Antibody Variants Against COP9 Signalosome Subunit 3

The target is COP9 signalosome complex subunit 3 (csn3) from Dictyostelium discoideum: AFKKYKKAIEAFKFVITAPASALSAITVEAYKKYLIVYLIQFGSVQHFPKCTPAVVQRNIKSHCKPYTEFVQSFSNGNINDIMNKASSGAEFFQKDSNWGLVKLSIKSTYRRNIKKLTQTFMTLSINDIAEKVSLPKAKAEQFVLKMIEEGEIFATINQKDGMVTFDECFE

The starting antibody Fv, numbered sequentially along each chain, is: VH: EVQLVQSGAEVKKPGESLKISCKGSGYSFTDYWLGWVRQMPGKGLDWIGIIYPGDSNTYYSPSFQGQVTMSVDKSITTAYLQWNSLKASDTAMYYCARLDFYLMGYFDYWGQGTLVTVSS VL: DIQMTQSPSSLSASVGDRVTITCRASQGIKNFLAWYQQKPEKAPKSLIYDASSLQSGVPSRFSGSGSGTDFTLTISSLQPEDFATYYCQQYNNYPLTFGQGTKLEIK

The predicted pose of the binder on its target:
Amino acid sequence: AFKKYKKAIEAFKFVITAPASALSAITVEAYKKYLIVYLIQFGSVQHFPKCTPAVVQRNIKSHCKPYTEFVQSFSNGNINDIMNKASSGAEFFQKDSNWGLVKLSIKSTYRRNIKKLTQTFMTLSINDIAEKVSLPKAKAEQFVLKMIEEGEIFATINQKDGMVTFDECFE
Amino acid sequence: EVQLVQSGAEVKKPGESLKISCKGSGYSFTDYWLGWVRQMPGKGLDWIGIIYPGDSNTYYSPSFQGQVTMSVDKSITTAYLQWNSLKASDTAMYYCARLDFYLMGYFDYWGQGTLVTVSS
Amino acid sequence: DIQMTQSPSSLSASVGDRVTITCRASQGIKNFLAWYQQKPEKAPKSLIYDASSLQSGVPSRFSGSGSGTDFTLTISSLQPEDFATYYCQQYNNYPLTFGQGTKLEIK
Repeated sequence: AFKKYKKAIEAFKFVITAPASALSAITVEAYKKYLIVYLIQFGSVQHFPKCTPAVVQRNIKSHCKPYTEFVQSFSNGNINDIMNKASSGAEFFQKDSNWGLVKLSIKSTYRRNIKKLTQTFMTLSINDIAEKVSLPKAKAEQFVLKMIEEGEIFATINQKDGMVTFDECFE
Repeated sequence: EVQLVQSGAEVKKPGESLKISCKGSGYSFTDYWLGWVRQMPGKGLDWIGIIYPGDSNTYYSPSFQGQVTMSVDKSITTAYLQWNSLKASDTAMYYCARLDFYLMGYFDYWGQGTLVTVSS
Repeated sequence: DIQMTQSPSSLSASVGDRVTITCRASQGIKNFLAWYQQKPEKAPKSLIYDASSLQSGVPSRFSGSGSGTDFTLTISSLQPEDFATYYCQQYNNYPLTFGQGTKLEIK
């Protein structure tokens, strides 16, 4: 599901790592998208591609502050901090037409975290899942149901007690 | 700036239908859930339900399920709350309010309210 | 359904007073609680989310605390514009539910 962003990341890397004597607007725009799309694709933060010119590294963060602060909030793992950084930067993300990517990065992180639970536990209640991923119970249930519907996880929900049993995938 | 502008006050008789509106502006209308909240005269706040303008998906409070219908027209950034047959007990102030973008939990911006009066 | 109970139902206070309003959930809701202010004949206004985080534009004299079942809204030094009705609301579970309100009146 996430491998479609690898080509985009390579294109952004090409722009960011191009030899430069000064920071260009094209490089700034590529870096903004790179930070978010890398997070969507890999679930981690890589602040600079290898071979990024020193002039870019020195100068780009002041032009991309909402973006760097947003992606850095994922390293701390606190959902409230992530949401605060998204909200405080929302005007900038909307003006750049990147708000959709920001929202997708948050969604993909929760789906990744829930999927990891299927690899660790045989059963969990919806409330347990919600606690482990720091979401309201209602929102966690929405994620689980949608992930089952889309085939991302294989599970059965007992609607009476809210217990989720994770099934092994035999592909 | 985010604004939710609701339609004007309504005076109706029992058995009549009604559709009230809430127009959103200053934000991406299809990216946020929009909720409806009832406040009966002199009383507190009752959650009616929420609707996602992007796909029209809904969640209703059990006390309002089957009593009202929520809908949206995203081409004019407008949400609706509709009754097929009003009762005197529907007399109340009705607010639309935008939910937070990530948790679907709390309301960050509110409309001014629409007073609905149902009497013989 | 999670019942939200506010205490007190009403109180009188003077400008400059420190005021505390409590909200109790019938079962644990973690930190998923919001506070609203409503002046007469006006729409509610969001004050606090996540139990303790101030909404943009809300004065720092407002603060929230608590987790689990017991929550508190505090106004550290009352101003004339703070006389209103205050509601808590939980968003851990659907249906979303509000407390019955606390009316804060001028003494």

Every structure and outcome here comes from computational prediction rather than measurement in an assay.

The first candidate carries L:Asn93Asp (L: and H: mark the binder's light and heavy chains, and target residues have no prefix). The asparagine, in CDR-L3, only grazes Lys137. Is the replacement positive, negative or null for affinity?

Positive, by prediction. The aspartate rests against Lys137 and forms a salt bridge with it, which probably explains the gain, since the side chain acquires a complementary charge with little change in shape. This candidate becomes the parent sequence, on which further replacements are made.

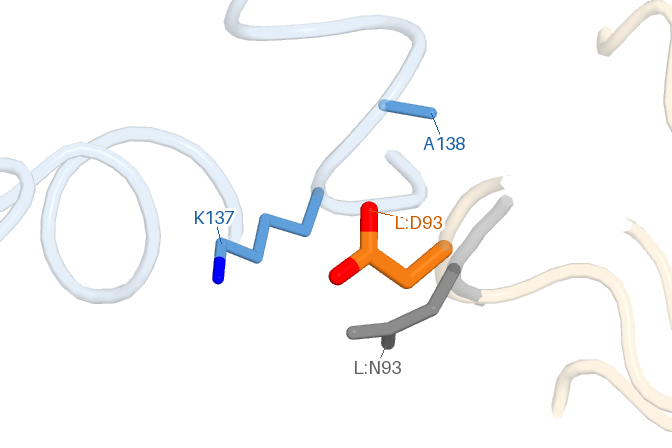
L:Asn93Asp beside Lys137 and Ala138, with the old side chain gray, the new one orange and target residues blue. Throughout, dashed lines are the polar contacts of just the one model drawn; only those that persist from model to model count as bonds in the text.

The next candidate combines H:Asn57Asp in CDR-H2 with L:Lys30Arg in CDR-L1. H:Asn57 has no lasting contact with the target, while L:Lys30 hydrogen-bonds to Asn127 and leans on Glu131. Does the antibody now bind more or less avidly?

More avidly, the prediction suggests. L:Arg30 lies against Ala130 and Glu131 and hydrogen-bonds to the backbones of Ala130 and Leu135, whereas H:Asp57 finds no steady partner. Arginine's broad guanidinium group suits backbone carbonyls, but neither replacement is tested alone, so neither can take the credit. Both enter the parent sequence.

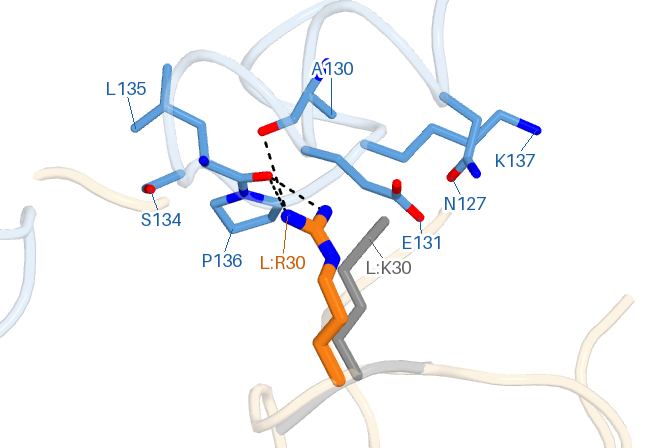
L:Lys30Arg with Asn127, Ala130, Glu131 and Leu135.

Now H:Asp57Asn restores the asparagine at that unengaged position, and L:Tyr94Glu replaces a CDR-L3 ring that sits on Ala138. What is the net effect on binding?

A large predicted loss, and the pair is dropped. The antibody cannot be placed reliably on the target, so there are no new contacts to interpret. Trading aromatic packing for a charge may be costly, but that cannot be separated from the reversion.

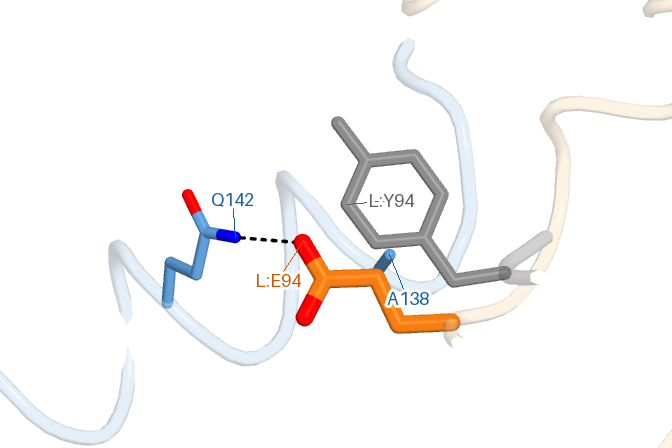
L:Tyr94Glu with Ala138 and Gln142.

In CDR-H3, H:Tyr102 nestles among Ile79, Met83, Ile106, Lys139 and Phe143, and its backbone hydrogen-bonds to Lys139. Would you rate H:Tyr102Trp positive, negative or null?

Negative for predicted affinity, so tyrosine stays. Tryptophan keeps Met83 and Ile106, but otherwise meets Ala86 and Trp99 and hydrogen-bonds to Ser87. The antibody shifts, and H:Asp31 loses its salt bridge to Lys103. The double ring seems too bulky for the site tyrosine occupies.

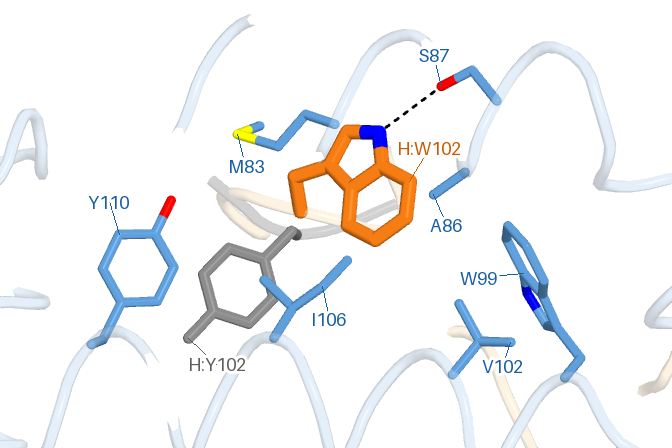
H:Tyr102Trp among Met83, Ala86, Ser87, Trp99 and Ile106.

H:Tyr102Leu puts a smaller, aliphatic side chain into the same largely nonpolar site. Is binding more or less avid?

Probably less avid in the model, and the parent sequence stands. Leucine touches Met83, Ile106 and Tyr110 and keeps the backbone bond to Lys139, but no longer reaches Ile79 or Phe143. Less complete packing may contribute, as may the loss of the H:Asp31 salt bridge.

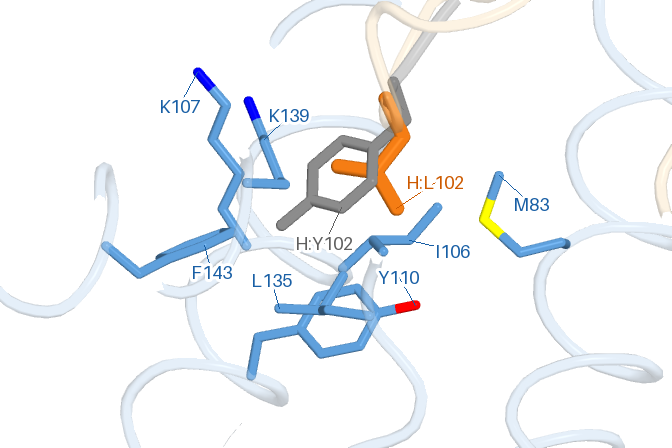
H:Tyr102Leu with Met83, Ile106, Tyr110, Lys139 and Phe143.

H:Tyr102Asp exchanges that same ring, between Met83, Ile106 and their neighbors, for a short acid. What is the net effect?

Essentially none is predicted, and the replacement is not kept. Aspartate touches only Met83, but the antibody repositions, gaining hydrogen bonds from H:Tyr32 to Trp99 and from H:Tyr52 to Lys107. These may compensate, though the contacts do not clearly explain why aspartate seems to fare better than leucine.

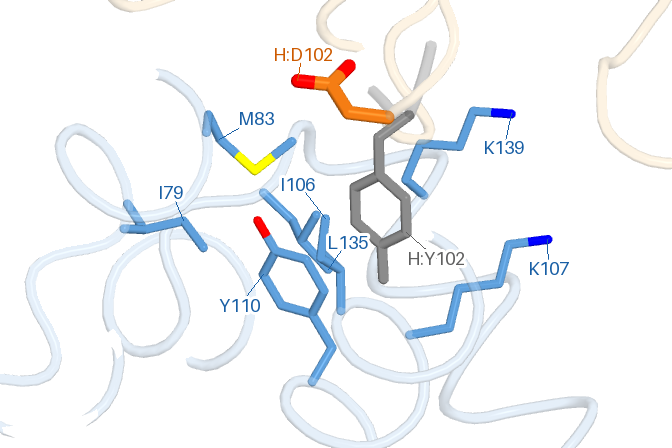
H:Tyr102Asp with Ile79, Met83, Ile106, Lys107 and Lys139.

H:Tyr102Phe removes just the hydroxyl from the ring that touches Ile79, Met83, Ile106, Lys139 and Phe143. Positive, negative or null?

Positive for computed affinity, and phenylalanine joins the parent sequence. It keeps all those neighbors and the backbone bond to Lys139, so the contacts alone do not explain the gain. Plausibly the ring fits as before, without the cost of stripping water from a hydroxyl that has no target partner.

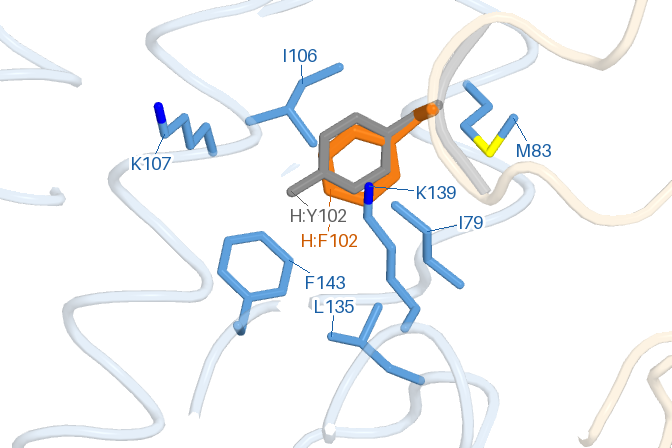
H:Tyr102Phe among Ile79, Met83, Ile106, Lys139 and Phe143.

In the parent sequence, H:Tyr52 of CDR-H2 makes no persistent contact with the target. After H:Tyr52Asp, does the antibody bind more or less avidly?

Apparently neither, as modelled binding looks about the same, and tyrosine is retained. The aspartate is equally unengaged. The antibody does move, with H:Asp31 trading its salt bridge for hydrogen bonds to Gly100 and Lys103, but the gains and losses seem to cancel.

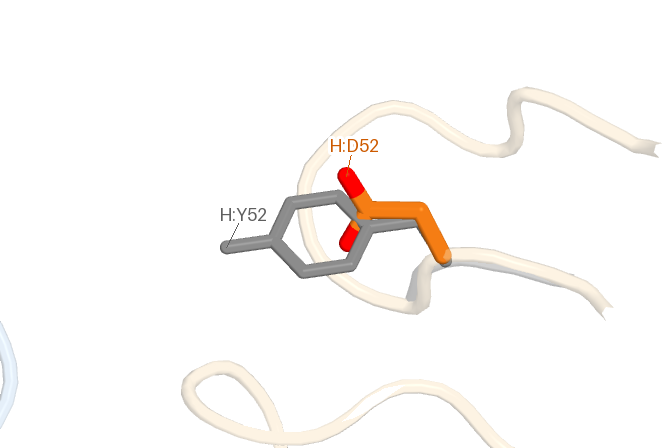
H:Tyr52Asp, with the old binder laid onto the new pose and no target residue close enough to draw.

Back in CDR-H3, H:Phe101 presses against Met83, Ala86, Trp99, Lys103 and Ile106. What is the net effect of altering the parent sequence by H:Phe101Val?

A large loss in predicted binding, so valine is rejected. It reaches only Trp99 and Lys103, and as the complex rearranges, H:Phe102 loses Ile79. A short, beta-branched side chain probably cannot span this helical surface.

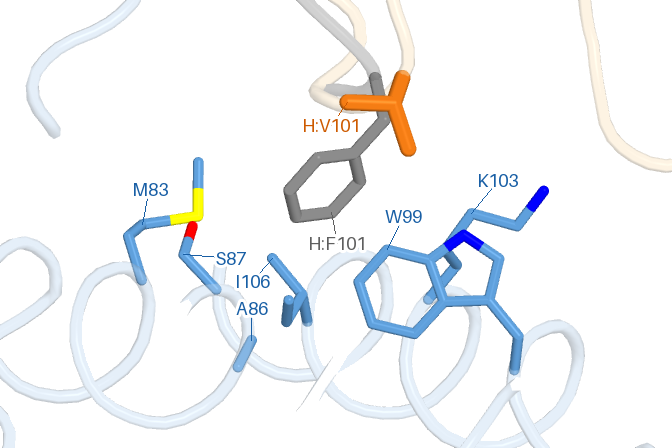
H:Phe101Val with Met83, Ala86, Trp99, Lys103 and Ile106.

In the same loop, H:Leu103 lies against Met83 and Pro136. How would you rate H:Leu103Asn for affinity?

Null, going by the prediction, and it is not carried forward. Asparagine instead touches Lys139 and hydrogen-bonds to it, while the antibody shifts and H:Phe101 leaves Met83. The new polar contact may roughly repay the lost packing.

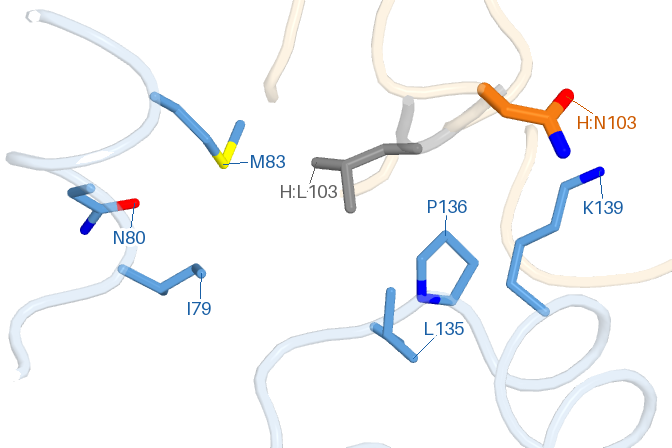
H:Leu103Asn with Met83, Pro136 and Lys139.

Suppose that leucine, with its contacts to Met83 and Pro136, gives way to an acid in H:Leu103Asp. More avid or less?

More avid, as modelled, and this becomes the parent sequence. H:Asp103 forms a salt bridge with the target's Lys103, and its backbone hydrogen-bonds to Lys139. The antibody resettles, H:Asp31 gives up its own bridge to Lys103, and H:Tyr32 gains a hydrogen bond to Trp99. Since the similarly shaped asparagine brings no gain, negative charge among these lysines is the likely advantage.

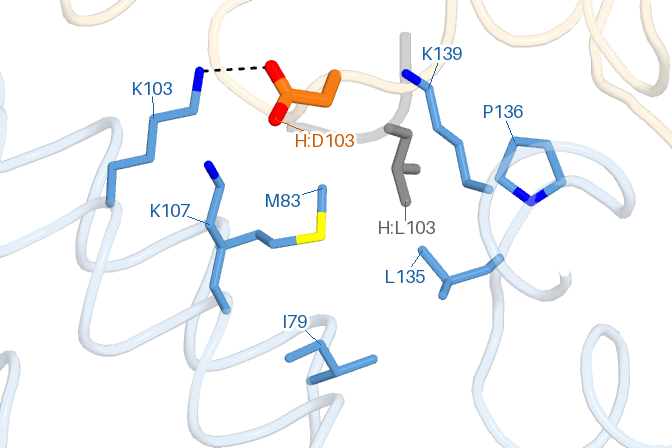
H:Leu103Asp with the target's Met83, Lys103, Lys107 and Lys139.

H:Tyr32, in CDR-H1, now both rests on Trp99 and hydrogen-bonds to it. What net effect does H:Tyr32Val have?

A net loss in expected binding, leaving the parent sequence unchanged. Valine loses Trp99 and merely brushes Lys103. It presumably lacks both the reach and the polar group needed here, and contacts gained elsewhere do not make up the difference.

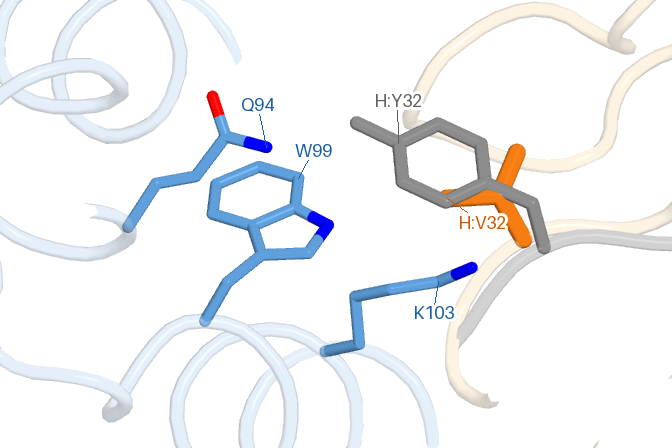
H:Tyr32Val with Gln94, Trp99 and Lys103.

In the current arrangement, H:Phe101 contacts Trp99, Val102 and Lys103, with a hydrogen bond from its backbone to Lys103. Is H:Phe101Gln positive, negative or null?

Most likely null for predicted affinity, and phenylalanine stays. Glutamine preserves the Trp99 contact and the backbone bond, and adds a hydrogen bond to Ser87. Reach may therefore matter more than aromaticity, although the valine result comes from a different parent sequence and pose.

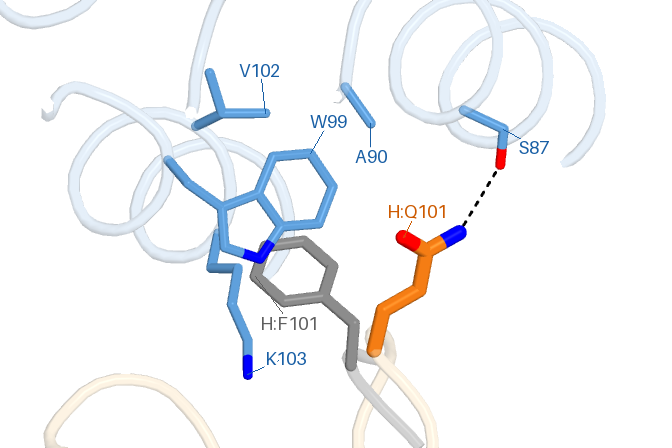
H:Phe101Gln with Ser87, Trp99, Val102 and Lys103.

H:Tyr32Met puts a long, flexible side chain in place of the ring that touches and hydrogen-bonds to Trp99. Does this candidate bind more or less avidly?

Less avidly, the computation suggests, and it is set aside. Methionine only skims Trp99 and Lys103, and neighboring H:Asp31 loses its bond to Gly100. Salt bridges gained elsewhere do not rescue it. Taken with valine, this suggests that hydrophobicity alone cannot stand in for tyrosine's ring and hydroxyl.

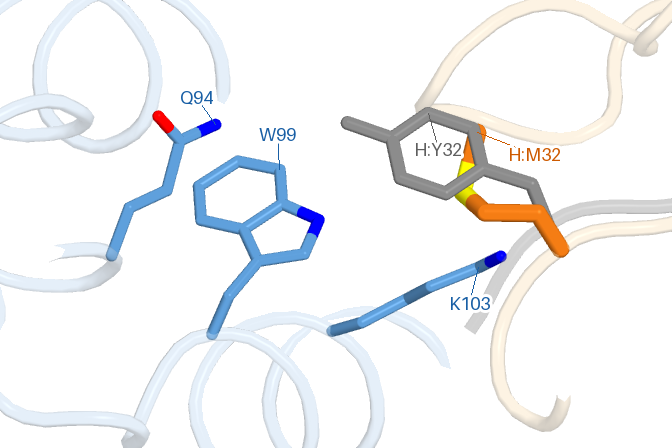
H:Tyr32Met with Gln94, Trp99 and Lys103.

The best candidate overall carries H:Asn57Asp, H:Tyr102Phe, H:Leu103Asp, L:Lys30Arg and L:Asn93Asp. It is predicted to bind far better than the start, through a confidently modelled interface.

Its sequence is: VH: EVQLVQSGAEVKKPGESLKISCKGSGYSFTDYWLGWVRQMPGKGLDWIGIIYPGDSDTYYSPSFQGQVTMSVDKSITTAYLQWNSLKASDTAMYYCARLDFFDMGYFDYWGQGTLVTVSS VL: DIQMTQSPSSLSASVGDRVTITCRASQGIRNFLAWYQQKPEKAPKSLIYDASSLQSGVPSRFSGSGSGTDFTLTISSLQPEDFATYYCQQYNDYPLTFGQGTKLEIK

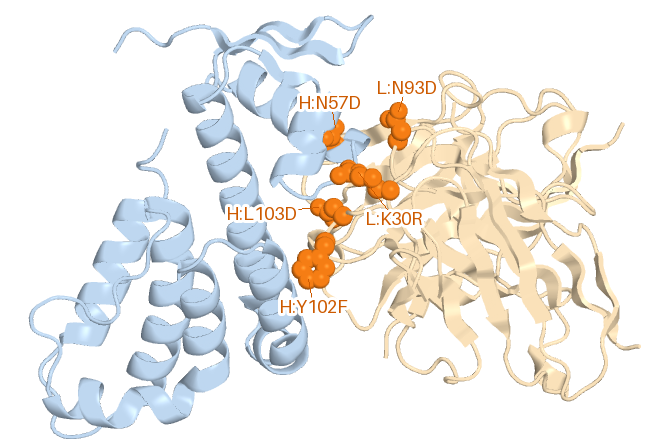
The whole final complex, with the target pale blue, the binder pale orange and side chains that differ from the start as orange spheres.

What, then, does this target want from a binder? On its helices, the predictions favor well-fitted rings: H:Phe102 against Met83, Ala86 and Ile106, and H:Tyr32 against Trp99. H:Phe101 also covers Trp99, where glutamine serves about as well.

Opposite the target's lysines they favor acids, with H:Asp103 facing Lys103 and L:Asp93 facing Lys137. H:Asp57 pairs with Lys146 in the final complex, though its own contribution is untested. From Leu135 to Gln142, the light chain supplies hydrogen bonds to the target's backbone through L:Arg30 and L:Asn92, and aromatic packing through L:Phe32 and L:Tyr94.

The predictions disfavor valine in place of H:Phe101, valine or methionine in place of H:Tyr32, tryptophan and probably leucine in place of H:Phe102, and L:Tyr94Glu combined with H:Asp57Asn. Nor do they reward negative charge everywhere: an acid introduced alone improves predicted binding only where it forms a salt bridge with a target lysine.